A phenylalanine on one of the target's strands stood out at this site, its aromatic ring lying where two loops of a nanobody reached toward it. The target was a C-type lysozyme inhibitor domain-containing protein from Enterobacterales.

Here was the target sequence: MRLWGGLVALLMLSPVQAQALSTFTLQCAGRSVMQVSLMGGGMITMAWSGQFYVGHEGGQRHLASGDAVRWFQLQNGDELWRDKARGRDFIAYAGSGRLTPCQAGAEQELKVQPLPRVPG

And here was the starting nanobody: QVQLQESGGGLVQAGGSLRLSCAASAAIFRNSVMGWYRQAPGKERAAAAAATPGGNTIAADSVKGRFTISRDNAKNTVYLQMNSLKPEDTAVYYCAAFTFGGTLTAYWGQGTQVTVSS

That phenylalanine was the target's Phe52, numbering each chain sequentially rather than by an antibody scheme. The binder's framework and CDR2 also covered target Met43, while CDR3 paired its backbone with target Lys111 and Gln113. Every structure and outcome that follows was computed, and none was checked by experiment.

We began with A50P, in CDR2, where the binder's alanine rested against target Met43. The predicted effect was negative, and the model could not place the candidate with confidence. Proline restricts the backbone and has no amide hydrogen, so it may have distorted the base of the loop.

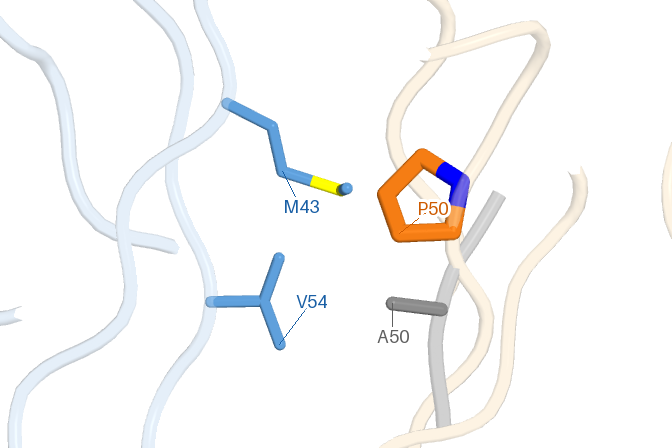
The A50P mutation, with the old side chain in gray, the new one in orange, and target Met43 and Val54 in blue. Dashes in these pictures mark polar contacts in a single prediction; the text counts only contacts that most of the models share.

Next came T52I, at a CDR2 threonine that touched target Val54. This candidate came out behind the starting design in the prediction. With no reliable pose to inspect, we could only suppose that isoleucine was too bulky there, or that the lost hydroxyl mattered.

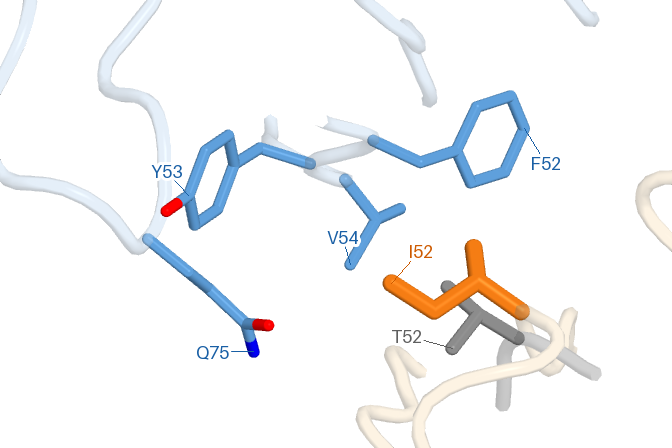
The T52I mutation beside target Phe52, Tyr53, Val54 and Gln75.

In CDR3, Y107N replaced a tyrosine that lay against target Gln113. The mutation was predicted to diminish binding, and the candidate's placement was uncertain. Asparagine offers far less surface than an aromatic ring, so it perhaps left the neighboring backbone pairing poorly covered.

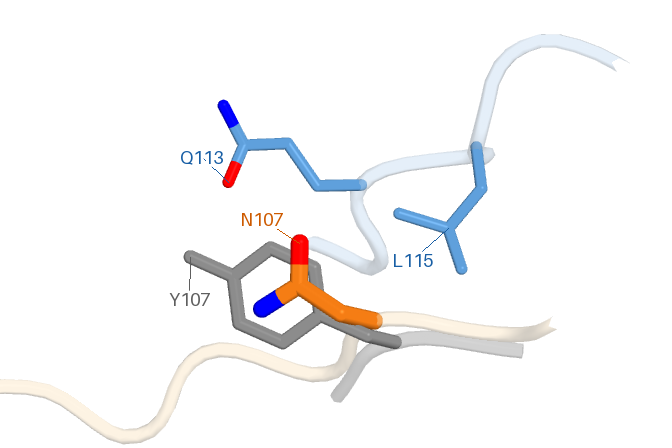
The Y107N mutation with target Gln113 and Leu115.

Back in CDR2, G54N gave a side chain to a glycine that had no consistent contact with the target. It was predicted to boost binding greatly, and this candidate became the working design. The new Asn54 formed a hydrogen bond to the backbone of target Phe52, as did binder Asn56. Farther away, binder Gln3 gained one to the backbone of target Pro116. The edge of a strand can offer unpaired backbone groups, and a short amide probably suited those at Phe52.

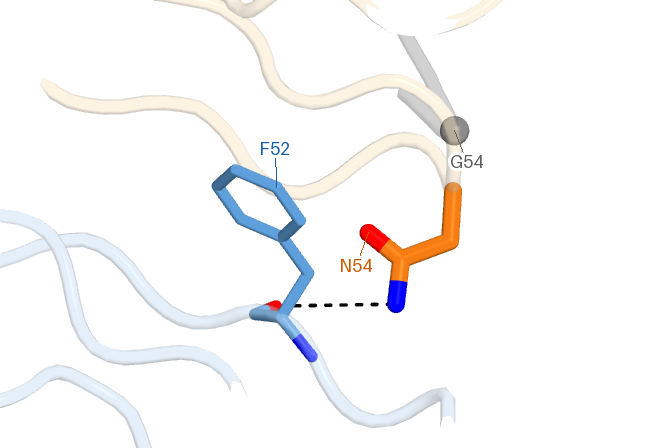
The G54N mutation next to target Phe52.

On that background, P53Y and F100I arrived together. Both original residues touched target Phe52, and the binder's phenylalanine also reached target Gln35. By the model, this candidate was far less likely to bind, and no dependable pose emerged. Losing either the proline's rigidity or the flat ring could have disrupted the packing around Phe52, but the pair could not tell us which.

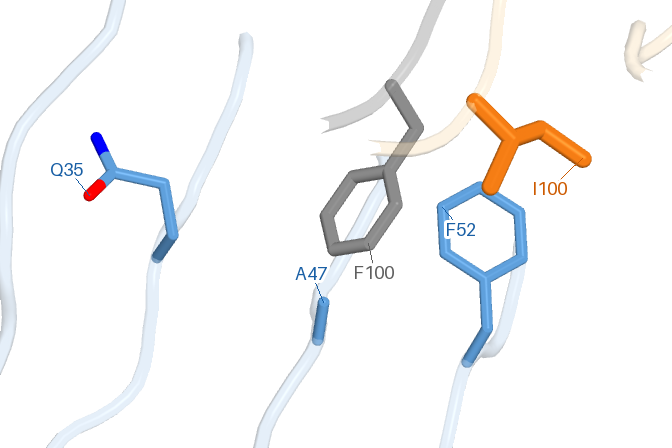
The F100I mutation among target Gln35, Ala47 and Phe52.

Another pair, L104I and A106W, altered CDR3. The leucine contacted target Thr23 and Leu110, while the alanine only grazed target Leu21, Lys111 and Gln113. The pair was predicted to be harmless but no real help, and was not kept. Ile104 met target Gln35, Trp106 lay against target Leu21 and Leu110, and the framework picked up target Val112 and Leu115. Meanwhile, the binder's N-terminus lost hydrogen bonds to target Pro116 and Val118, so gains and losses may have cancelled.

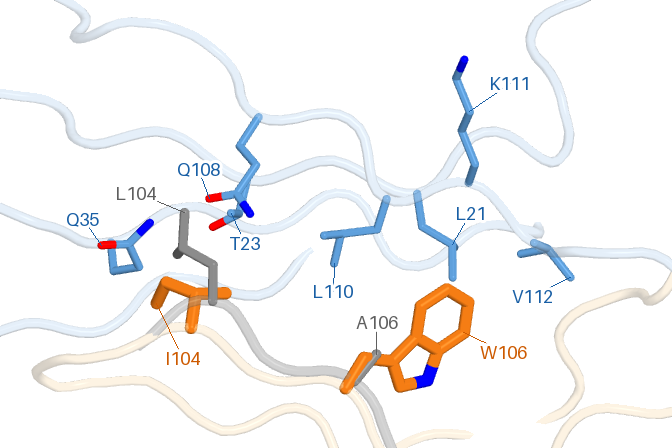
The A106W and L104I mutations, with the old binder laid onto the new pose, near target Leu21, Thr23, Gln35 and Leu110.

Then came I58T with F100Y. The binder's Ile58 spanned target Val54, Gly55 and His56, and its Phe100 touched target Gln35 and Phe52. The candidate fell behind the working design in the prediction. Tyr100 kept Phe52 and hydrogen-bonded to target Thr45, but Thr58 retained only Val54. The smaller, more polar side chain at 58 was a plausible cause, though neither mutation was isolated.

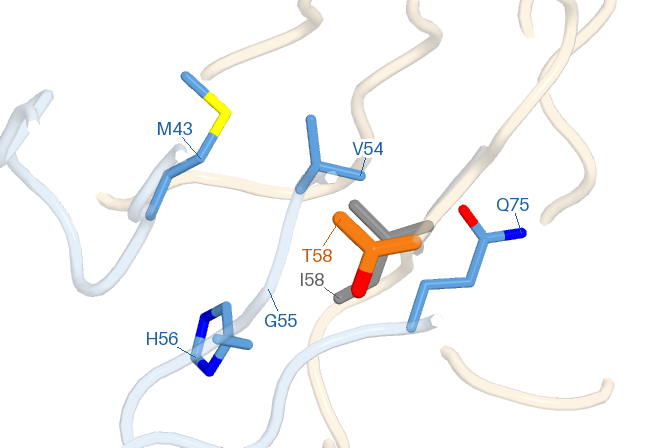
The I58T mutation with target Met43, Val54, Gly55 and His56.

With N54Y, a tyrosine replaced the asparagine that bonded to the backbone of target Phe52. The predicted effect was strongly negative, and the model settled on no trustworthy arrangement. Tyrosine can form hydrogen bonds too, but its hydroxyl sits beyond a large ring, probably too far out to make the same one.

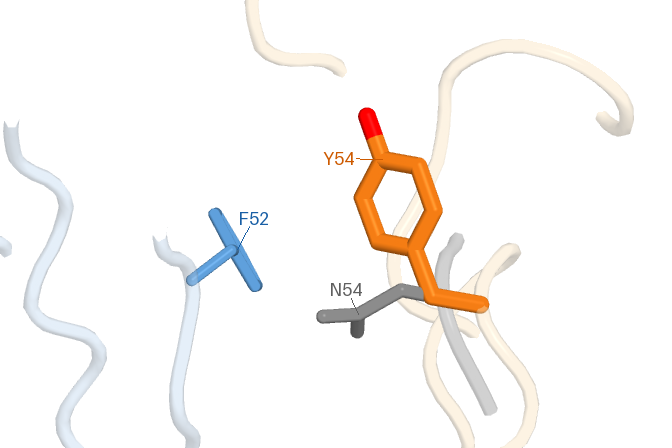
The N54Y mutation alongside target Phe52.

The mutation F100W enlarged the binder's ring against target Gln35 and Phe52. Predicted binding was essentially unchanged, and phenylalanine stayed. Tryptophan held both partners and binder Trp108 gained target Leu21, while contacts at the binder's N-terminus fell away. Apparently there was room for a larger aromatic residue, with no net reward.

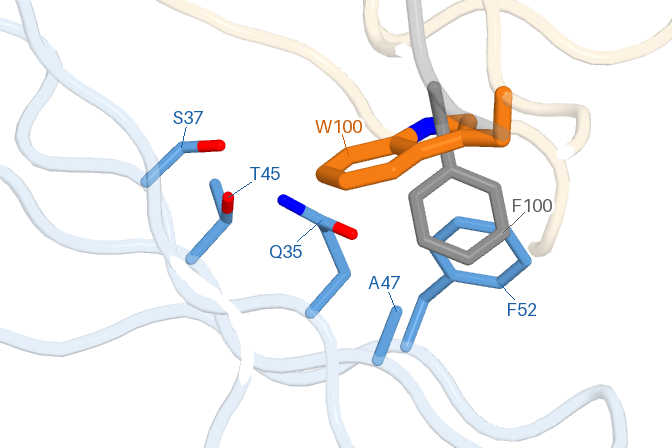
The F100W mutation near target Gln35, Ser37, Thr45, Ala47 and Phe52.

Next, F100I appeared alone, removing that same ring from target Gln35 and Phe52. It was predicted to be very harmful, leaving the pose unresolved. This mutation was thus enough to account for the earlier loss with P53Y, although that did not clear P53Y. Since tryptophan was tolerated, the position seemed to need the reach or flatness of a ring, beyond mere hydrophobicity.

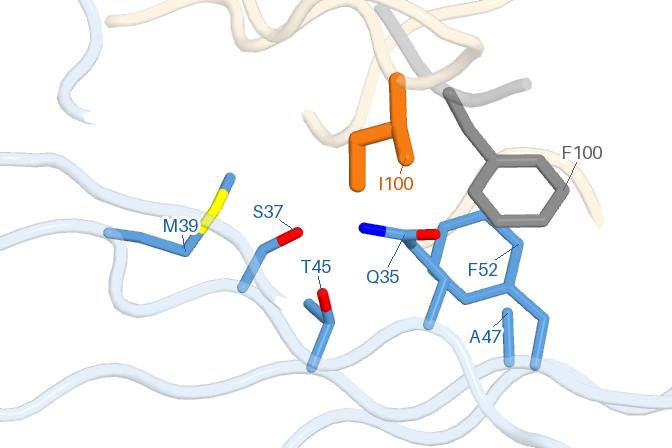
The F100I mutation with target Gln35, Met39, Thr45 and Phe52.

In I58L, an isomer replaced the isoleucine lying across target Val54, Gly55 and His56. The model made this candidate less likely to bind. Leucine touched the same residues, so the local contacts did not explain the result. Elsewhere, binder Phe100 gained target Ser37 and the N-terminus lost contacts, but those same losses had accompanied neutral outcomes. Perhaps isoleucine's branching close to the backbone simply fitted better.

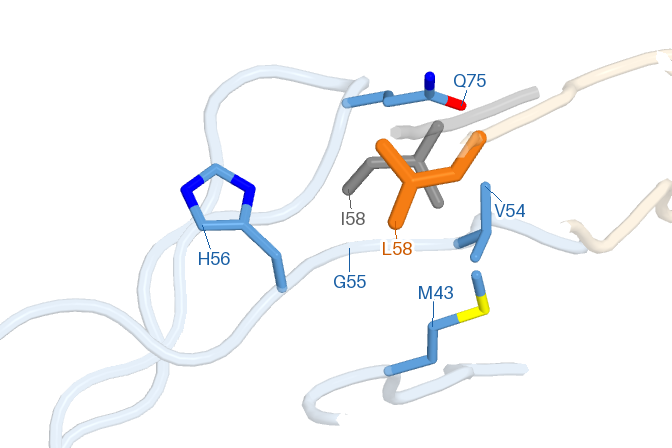
The I58L mutation against target Val54, Gly55 and His56.

Returning to CDR3, L104P changed the leucine that met target Thr23 and Leu110. It was predicted to be helpful, and joined G54N in the working design. Pro104 kept Thr23 and reached target Gln108. Binder Asn54 now also leaned on target Phe52, while binder Phe100 left that ring and gained target Ser37; the backbone bond from binder Gln1 to target Val118 was lost. Proline may have steadied a favorable bend in the loop.

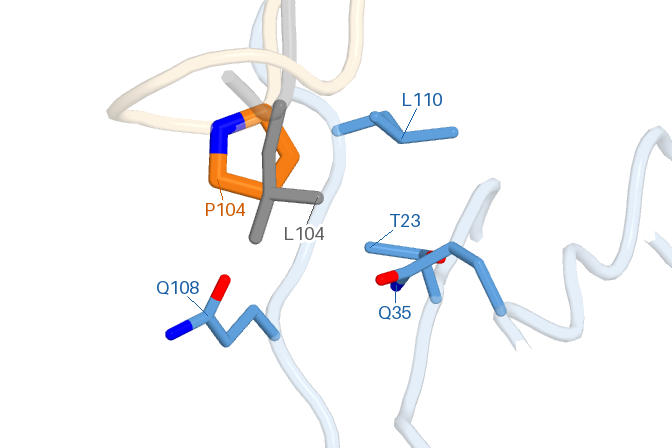
The L104P mutation among target Thr23, Gln35, Gln108 and Leu110.

The following candidate combined I28T and I58Y. In CDR1, Ile28 had no lasting target contact, whereas Ile58 now covered target Met43, Val54, Gly55 and His56. Together the mutations were predicted to diminish binding. Thr28 found no steady partner, and Tyr58 kept only Val54 and His56. Binder Tyr37 gained target Gly40 and Met43, but Asn54 lost its hydrogen bond to target Phe52. The bulky ring might have displaced CDR2, although an effect of I28T could not be excluded.

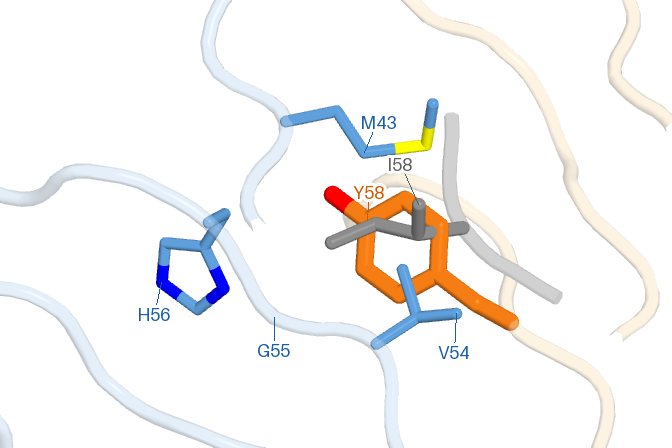
The I58Y mutation beside target Met43, Val54, Gly55 and His56.

Then N56R, I58V and A106L were made at once. The asparagine bonded to the backbone of target Phe52, the isoleucine covered the patch around target Val54, and the alanine paired its backbone with target Lys111 and Gln113. This candidate came out far behind in the prediction. The pose shifted, with Arg56 lying against target Tyr53 and Val58 holding only Val54 and His56, although Leu106 preserved the backbone pairing. Despite some new contacts elsewhere, binder positions 53, 54 and 56 all let go of Phe52. That was the likely cost, but no single mutation could be blamed.

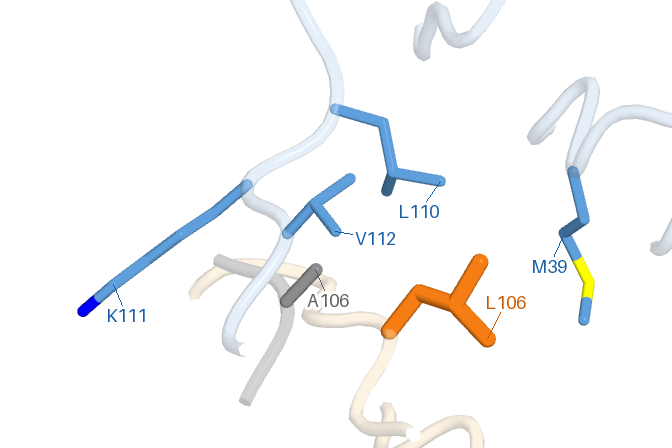
The A106L mutation near target Met39, Leu110, Lys111 and Val112.

Another trio, F98L, F100Y and A106L, lay entirely in CDR3. Binder Phe98 touched target Leu21 and Met39; Phe100 touched target Thr23, Gln35, Ser37 and Leu110; and Ala106 made the backbone pairing. The predicted effect was positive, and all three entered the working design. Leu98 settled against target Met39, Thr45 and Leu110, and Tyr100 against target Gln35, Ala47 and Phe52. Leu106 kept the pairing and added target Leu110 and Val112. A better hydrophobic fit may have outweighed the loss of binder Ala50's contact with Met43 and Asn56's bond to Phe52. The credit belonged to the group, since two of its members had also appeared in losing combinations.

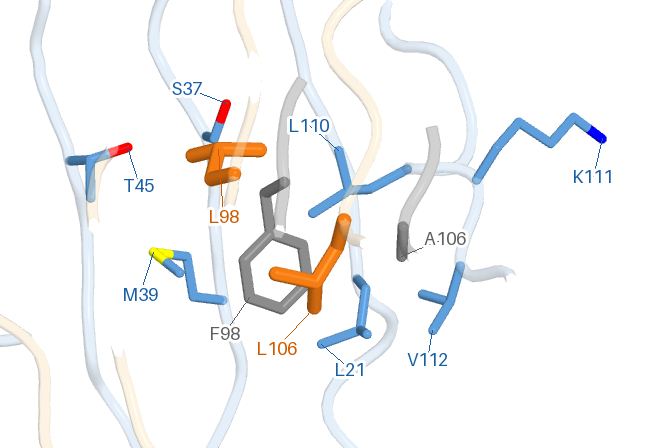
The A106L and F98L mutations with target Leu21, Met39, Thr45, Leu110 and Val112.

In CDR2, T52S was paired with N56D. The threonine by then touched target Phe52, Tyr53 and Val54, and the asparagine only Tyr53. The candidate came out ahead in the prediction, and both mutations were kept. Ser52 rested on target Phe52 and hydrogen-bonded to its backbone. Asp56 bonded to the backbone of target Val54 while touching Tyr53 and Gln75, and binder Ala50 regained target Met43. Together, these short polar side chains probably let the loop sit more snugly along the strand.

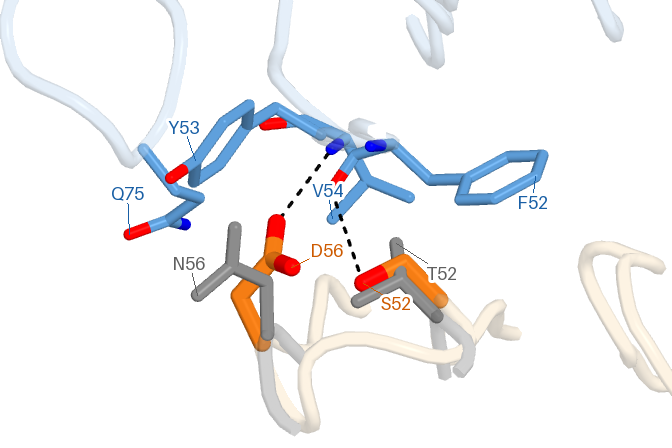
The N56D and T52S mutations along target Phe52, Tyr53, Val54 and Gln75.

That candidate was the best overall, and by the model far more likely to bind than the start, with a confidently predicted interface. It carried T52S, G54N, N56D, F98L, F100Y, L104P and A106L.

Its sequence was: QVQLQESGGGLVQAGGSLRLSCAASAAIFRNSVMGWYRQAPGKERAAAAAASPNGDTIAADSVKGRFTISRDNAKNTVYLQMNSLKPEDTAVYYCAALTYGGTPTLYWGQGTQVTVSS

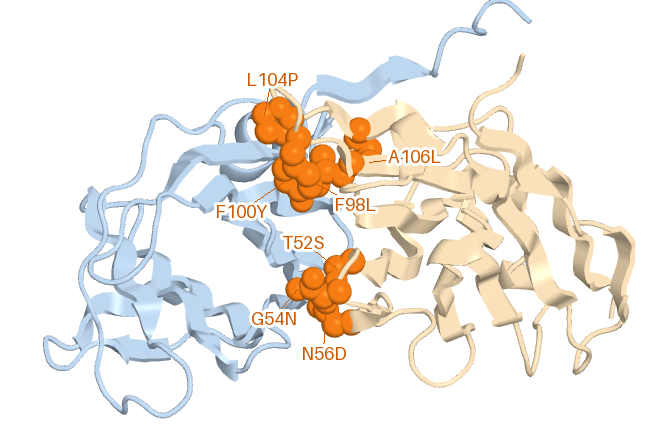
The whole final complex, with the target in pale blue, the binder in pale orange, and side chains that differ from the start as orange spheres.

So what did this target want? Above all, the predictions favored short polar side chains in CDR2 that could hydrogen-bond to the target backbone at Phe52 and Val54. Asparagine at binder position 54 had the clearest support, with Ser52 and Asp56 favored as a pair. Beside them, isoleucine at 58 covered target Val54 through His56, and every candidate replacing it fell behind.

In CDR3, the predictions favored an aromatic ring at 100 near target Gln35 and Phe52, and proline at 104. Together with Tyr100, they favored leucines at 98 and 106 around target Leu110, with the backbone pairing to Lys111 and Gln113 intact and binder Tyr107 alongside. They argued against proline at binder position 50, isoleucine at 52 or 100, tyrosine at 54, and asparagine at 107.